Scientist: The binder covers a helical surface of a MarR family winged helix-turn-helix transcriptional regulator, where aromatic and aliphatic side chains lie among charged ones.

The target sequence is: MLPEPPPGPGPGSAPEAEDPSRAHLAGAGPALFRLVRFWSRRWVTAAAGEVTGDMSRVQDILVLEAVDAASARLGEVSVTDVAHELGLDRSGASRMIGAAVEHGYLVRASSAQDARRATLTVTPAGADILTGAHAFQEEAFARLTANWDPDEAASFARGLRRLADEVHTS

The starting design, a 66-residue minibinder, is: SMSKRERLERILRQLEENYAYFQRYLKKLEAKGDEGAEVAAEMARIELAAIAAEYEAISRYLEENQ

This is the structural model for those sequences.
């Protein structure tokens, strides 16, 4: 289950908050919220079973992406790290991890730093799942920007990756 | 500047083109048969369903607001 998005600005918010030092940012915040809603409609409703897709597959993709992202940032990945990535409590993350382990996409191992700690590793089968999910995500992004000037699309892609990396620095 | 009707009709044409694009992509994925391709295919089916739902909603609005 995906976390709920934050509430939007109230109905009385002033659209013309004028701060000249931030004029170059105008509109980007609301645009980001529209993109989040765009994504939520696709993934949240599909996970609720309104599409013929496999709900178990969507949950496995989410946990695998969380482990992959946490691994890139932290090295060794714990259940707590996955819960943080997903915005879930520990028990919710543990259930998704358990399902992915049962499906053969993750394994639990002992930490090289502390043998009493469990860590999570993506299996070769899990890596195949991630490759497929990432291939679709790249295809969808390329389609969305297909008619853009290539330099503009490249600049946006760099900014988007930077922003995504920075929201996980906590 | 475009009218609201003209803007919505342009969106419908974009949705038709995107739908056709992802249909072709899905067909290629289904031909591959490996687990990664099946994952991408499931995601493409979700995309197609979302495009179809948006197309239907806009089409209904335009019919009701002739």
């Amino acid at each position: 289950m995906l976390p709920e998005p934050p509430p939007g600005p109230g109905p009385g918010s002033a659209p013309e908050a004028e701060d000249p030092s931030r004029a170059h940012l105008a509109g980007a915040g609301p645009a980001l919220f529209r993109l989040v809603r765009f994504w939520s409609r696709r993934w949240v409703t599909a996970a609720a079973g309104e599409v013929t897709g496999d709900m178990s597959r969507v949950q496995d993709i989410l946990v695998l992406e969380a482990v992959d992202a946490a691994s890139a940032r932290l090295g060794e990945v714990s259940v707590t790290d996955v819960a943080h990535e997903l915005g879930l409590d520990r028990s919710g993350a543990s259930r998704m991890i358990g399902a992915a382990v049962e499906h053969g996409y993750l394994v639990r191992a002992s930490s090289a730093q502390d043998a009493r700690r469990a860590t999570l590793t993506v299996t070769p089968a899990g890596a195949d799942i991630l490759t497929g999910a990432h291939a679709f995500q790249e295809e969808a992004f390329a389609r969305l920007t297909a008619n853009w000037d290539p330099d503009e699309a490249a600049s946006f892609a760099r900014g988007l990756r930077r922003l995504a990396d920075e929201v996980h620095t906590s | 500047s475009m009218s609201k009707r003209e803007r919505l009709e342009r969106i419908l044409r974009q949705l038709e083109e995107n739908y056709a694009y992802f249909q072709r992509y899905l067909k290629k994925l289904e031909a591959k048969g490996d687990e990664g391709a099946e994952v991408a295919a499931e995601m493409a089916r979700i995309e197609l369903a979302a495009i179809a739902a948006e197309y239907e909603a806009i089409s209904r609005y335009l019919e009701e607001n002739q």

How do they meet?

Colleague: The binder's first helix lies against target F136, E139, A140 and R143, while its second runs from around target I129 past W43 to R42. These structures are computed rather than measured, and every effect I describe rests on a model's assessment of the interface. Each mutant is compared with the baseline, the best design so far.

Scientist: Is the binder's M43E mutant predicted to bind more strongly?

Colleague: No, it appears far weaker. M43, on the second helix, nestles among target W43, I61, A133 and F136. With glutamate, the model cannot place the binder reliably. Burying a charge in that hydrophobic patch is probably too costly.

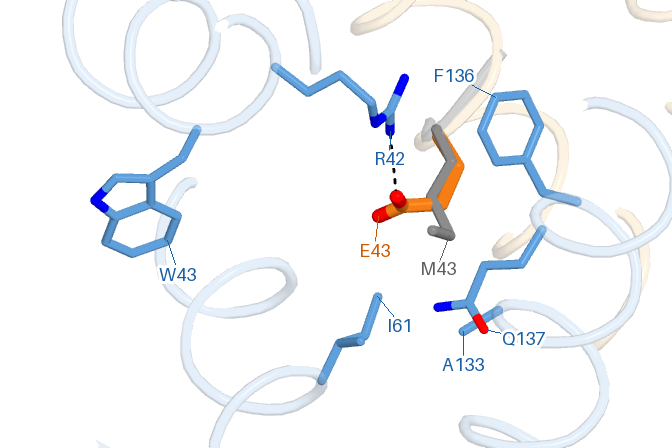
M43E near target W43, I61, A133 and F136, with the old side chain gray, the new one orange and target residues blue. Dashes in these pictures mark polar contacts in a single prediction; the text counts only contacts that most of the models share.

Scientist: After Y25N and I46Y, how well does it bind?

Colleague: Much less well, by prediction. Binder Y25, on the first helix, rests against target E139, and I46, on the second, touches target R42 and A46. The mutant has no dependable pose. Asparagine may offer too little surface, or tyrosine may fit poorly, but their effects can't be separated.

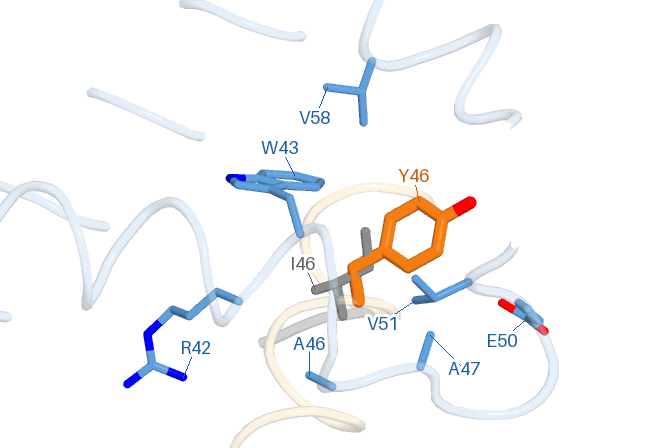
I46Y near target R42, W43, A46 and V51.

Scientist: Would I regret ordering G36P with A50L?

Colleague: No, predicted binding improves, and this becomes the baseline. On the second helix, G36 only grazes the target, whereas proline sits against target D128 and T131. L50 meets target R42, as alanine did. Binder E35 shifts toward target D128, losing its hydrogen bond to Y105. Both replacements add nonpolar surface, and proline may steady the start of the helix, so either could be responsible.

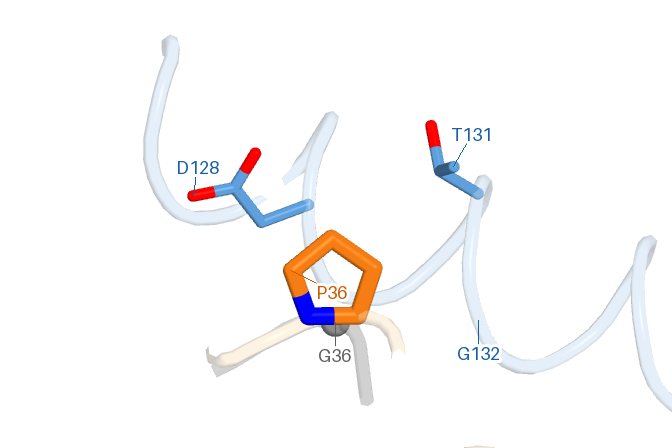
G36P near target D128, T131 and G132.

Scientist: How is binding affected by Y21S and V39A?

Colleague: Very negatively, in the prediction. Binder Y21 lies against target E139 and R143 and hydrogen-bonds to E139; serine offers only a hydrogen bond to R143. Shortening binder V39 keeps target I129 but loses G132. The binder's N18 and E35 also lose polar links to target R143 and R57. Smaller side chains probably leave both helices less well seated.

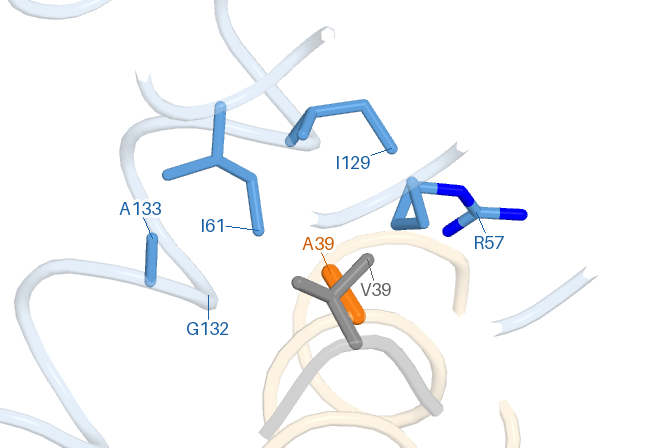
V39A near target I129, G132 and A133.

Scientist: Is the A40E, E47Q mutant expected to bind more strongly?

Colleague: No, it looks far weaker, with no trustworthy pose. Binder A40 sits against target G132, probably with little room for glutamate. Binder E47 touches target F136 and forms a salt bridge with R42, which neutral glutamine cannot make. Either replacement might contribute.

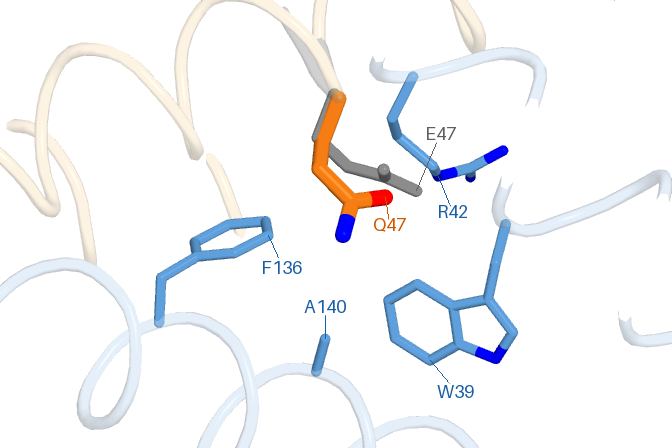
E47Q, laid onto the earlier design's pose, near target W39, R42 and F136.

Scientist: After Y21F and E42Q, how well does it bind?

Colleague: The model says about as well, so the baseline stays. Binder F21 loses the hydrogen bond but still covers target E139 and R143, suggesting that the ring matters more than the hydroxyl. At binder position 42, a hydrogen bond to target R57 replaces a salt bridge.

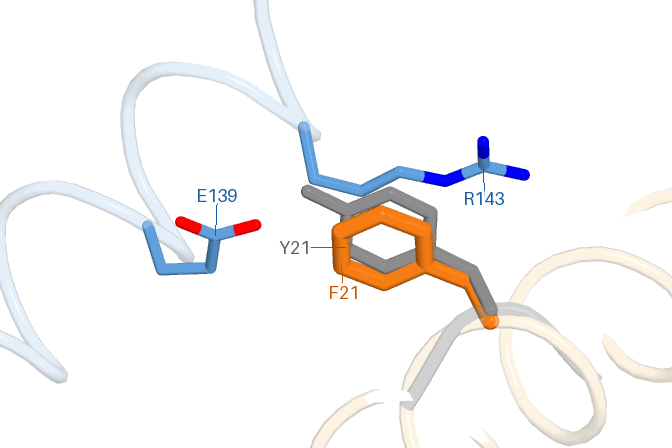
Y21F near target E139 and R143.

Scientist: Would I regret ordering N18L with M43I?

Colleague: Probably, as predicted binding gets worse. On the first helix, L18 touches target R143 but cannot hydrogen-bond to it as asparagine does. Binder I43 keeps target A133 and F136 but trades W43 for I61, and binder F22 loses target R143. The cost may come from the missing bond, isoleucine's shorter, branched shape, or both.

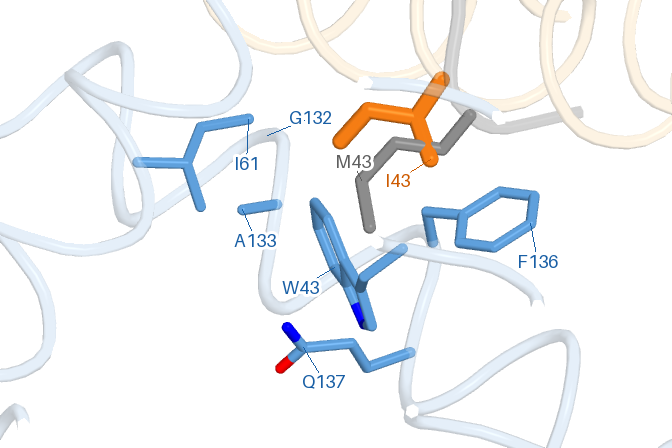
M43I near target W43, I61, A133 and F136.

Scientist: What does N18D do to binding?

Colleague: Little, according to the model, and it isn't kept. The hydrogen bond to target R143 becomes a salt bridge. Either small polar side chain seems an adequate partner for that arginine.

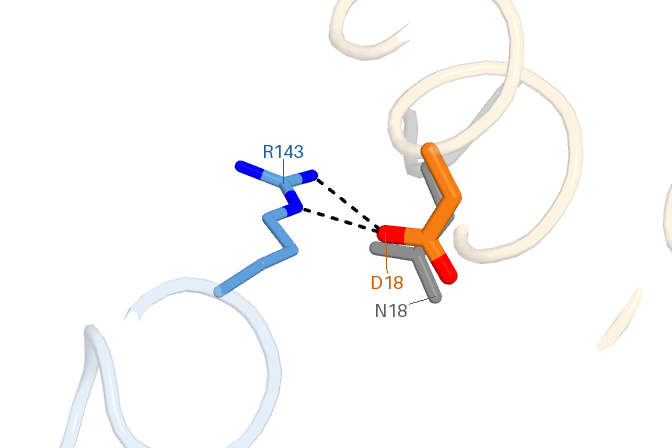
N18D near target R143.

Scientist: Is the E35Q mutant predicted to bind more strongly?

Colleague: No, it appears comparable, so E35 stays. Glutamine gives up the salt bridge to target R57, remains against D128 and picks up I129. The charge here seems dispensable.

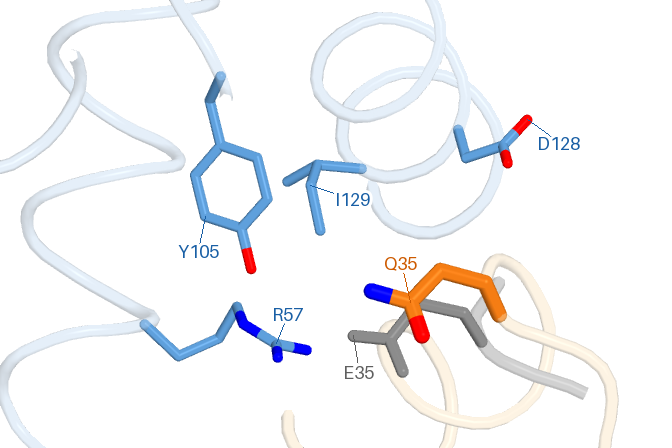
E35Q near target R57, D128 and I129.

Scientist: After I11R, how well does it bind?

Colleague: Better than before, by prediction, making this the new baseline. Neither side chain at this first-helix position touches the target consistently, so the contacts don't explain the gain.

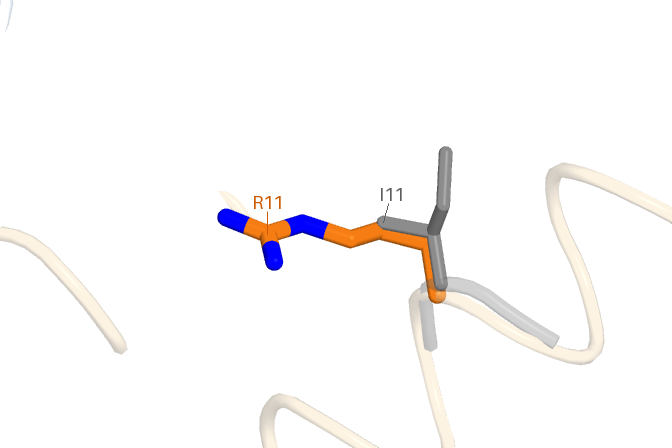
I11R, with no target residue close enough to be drawn.

Scientist: Would I regret ordering E38K with L50M?

Colleague: No, modelled binding improves, and both join the baseline. Binder position 38, on the second helix, makes no lasting target contact either way. L50 touches only target R42, whereas methionine also reaches R41 and T45. Its flexible chain may follow the surface better, though the charge reversal could contribute too.

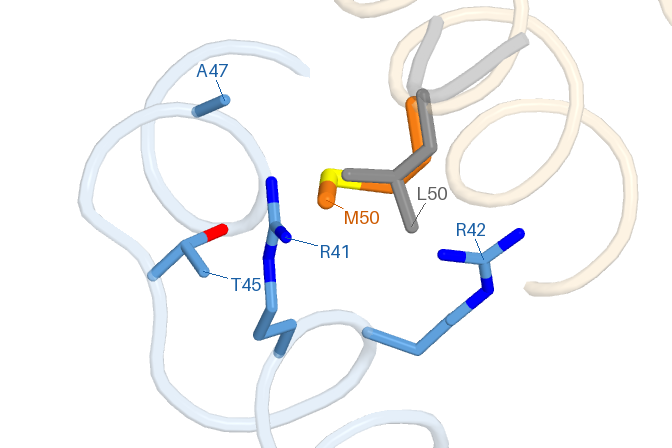
L50M near target R41, R42 and T45.

Scientist: How is binding affected by F22M?

Colleague: Negatively, the model says. Binder F22, on the first helix, spans target F136, A140 and R143, while methionine keeps only F136. A broad, flat ring probably covers this patch better.

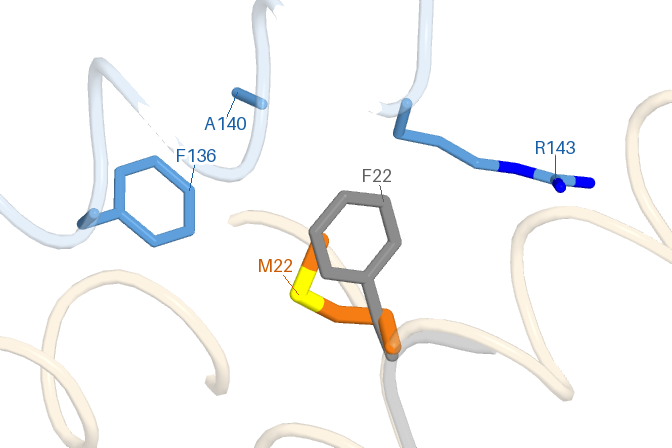
F22M near target F136, A140 and R143.

Scientist: Is the F22Y mutant expected to bind more strongly?

Colleague: No, it appears similar, and F22 stays. Tyrosine loses target A140 but still bridges F136 and R143, which supports the idea that the aromatic ring is what counts.

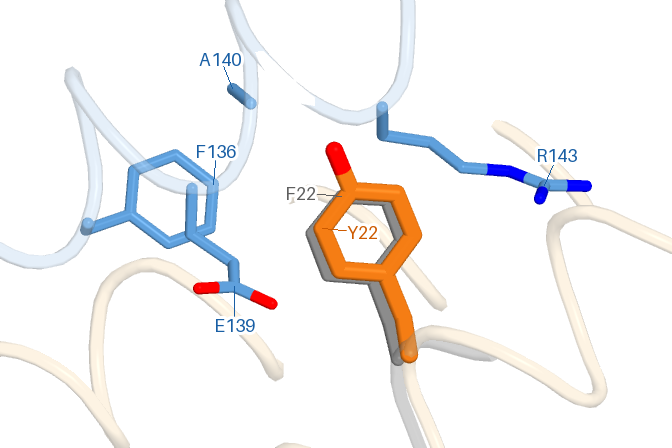
F22Y near target F136, A140 and R143.

Scientist: After E42W and E47Y, how well does it bind?

Colleague: It is predicted to bind better, and the pair enters the baseline. Binder E42 engages only target R57, whereas tryptophan spreads over T52, R57, V58 and I61. Binder Y47 keeps target F136 and adds W39. Binder I46 also gains target W43 and A47, and binder M50 gains target F38. The salt bridges to target R57 and R42 disappear, so the added hydrophobic contact apparently outweighs them, though neither ring can be credited alone.

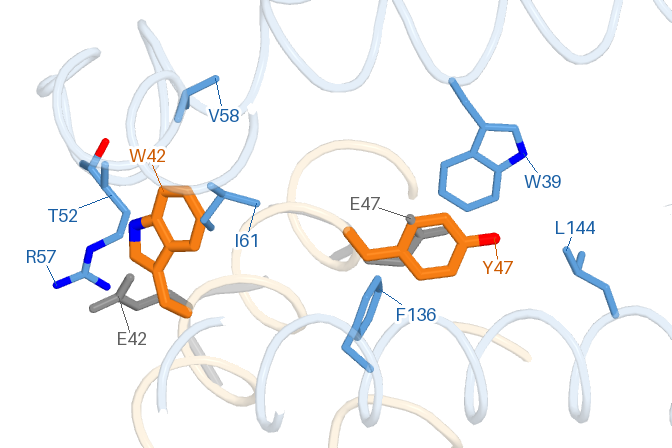
E42W and E47Y near target W39, T52, R57, V58, I61 and F136.

Scientist: Would I regret ordering E17Y with P36Q?

Colleague: Probably, since computed binding gets worse. On the first helix, Y17 leans on target R143, which glutamate only brushes. Binder Q36 keeps target D128 and T131 and adds a hydrogen bond to D128. Those gains don't explain the decline; losing proline's rigidity is one possibility.

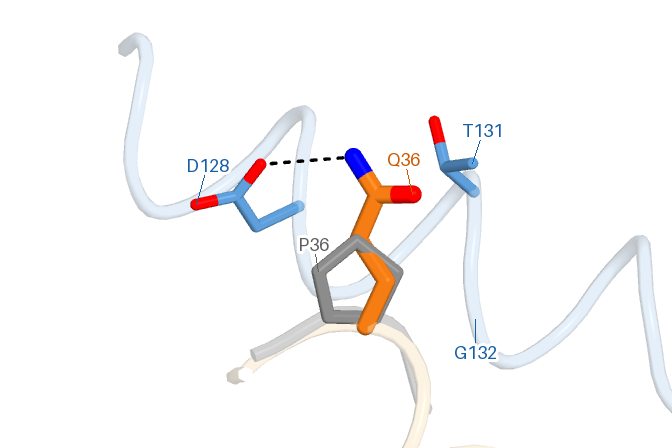
P36Q near target D128, T131 and G132.

Scientist: How is binding affected by A40P and I46L?

Colleague: It falls sharply in the prediction. Binder P40 still touches target G132, but proline inside a helix disrupts backbone hydrogen bonding, and nearby E35 and P36 lose their hold on target D128. Binder L46 keeps target W43 and A47 but exchanges A46 and V51 for E50. Binder R11 also comes near the like-charged target R42. A distorted helix is plausible, though leucine may share the blame.

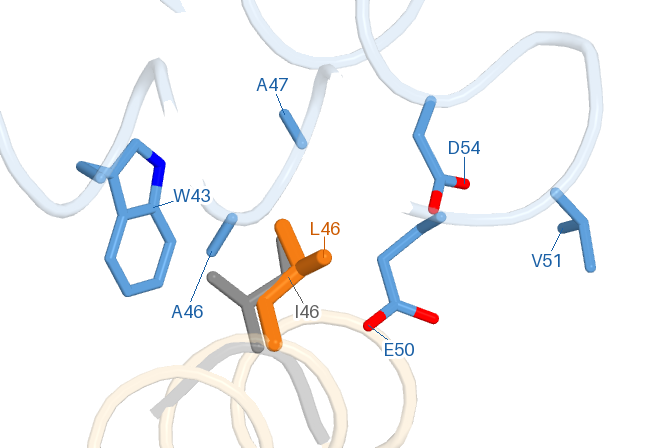
I46L near target W43, A46, A47, E50 and V51.

Scientist: Is the V39M, E54V mutant predicted to bind more strongly?

Colleague: No, it appears weaker. Binder M39 adds target I61 and A133 to valine's I129 and G132. Farther along the second helix, V54 touches target R42 but loses glutamate's salt bridge to it. That lost pairing may be the cost, or methionine may crowd its site.

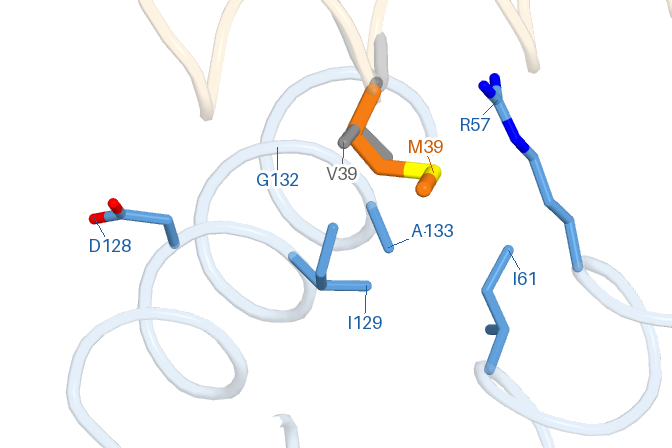
V39M near target I61, I129, G132 and A133.

Scientist: After Y25I and I46R, how well does it bind?

Colleague: Less well, by prediction. Binder I25 still meets target E139. Binder R46 forms a salt bridge with target E50 and a hydrogen bond to the backbone of W43, but abandons A46, A47 and V51, while binder M50 loses target F38. The polar links may not repay the lost nonpolar fit, though removing the ring at binder position 25 could also matter.

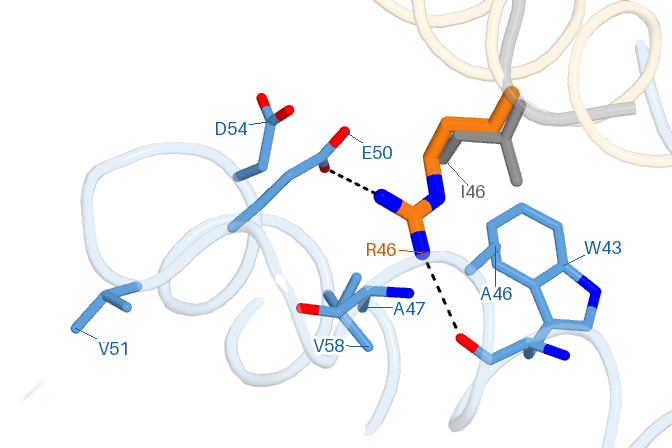
I46R near target W43, A46, A47, E50 and V51.

Scientist: Which design comes out best overall?

Colleague: The one carrying I11R, G36P, E38K, E42W, E47Y and A50M, the last by way of leucine. It has a confidently modelled interface and is predicted to bind far better than the start.

Its sequence is: SMSKRERLERRLRQLEENYAYFQRYLKKLEAKGDEPAKVAAWMARIYLAMIAAEYEAISRYLEENQ

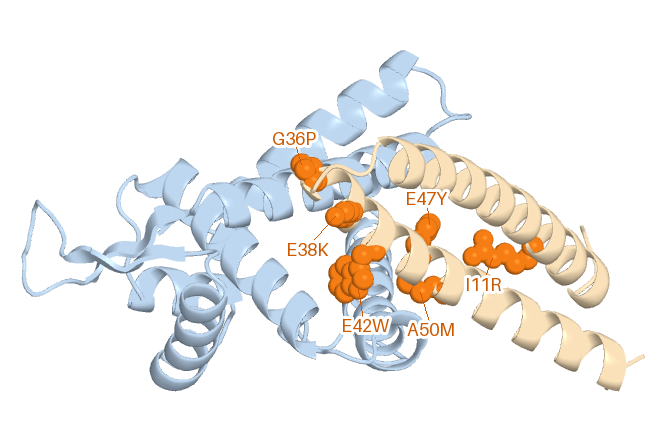
The whole final complex, with the target pale blue, the binder pale orange and side chains that differ from the start as orange spheres.

Scientist: So what does this target want from a binder?

Colleague: The predictions favor a largely hydrophobic second helix, with M43 against target W43 and F136, flanked by the binder's W42 and Y47 rings, compact V39 and A40, and nonpolar P36, I46 and M50. On the first helix, they favor aromatic rings at 21 and 22, Y25 against target E139, and asparagine or aspartate at 18 facing target R143. Binder E54 pairs with target R42, while R11 and K38 are retained without an explanation from contacts.

The clearest things to avoid are a buried negative charge at binder position 43 and losing the ring at 22. Paired replacements also caution against glutamate or proline at 40, shrinking 21 or 39, and replacing I46. Overall, the predictions favor close nonpolar fit over extra salt bridges or hydrogen bonds.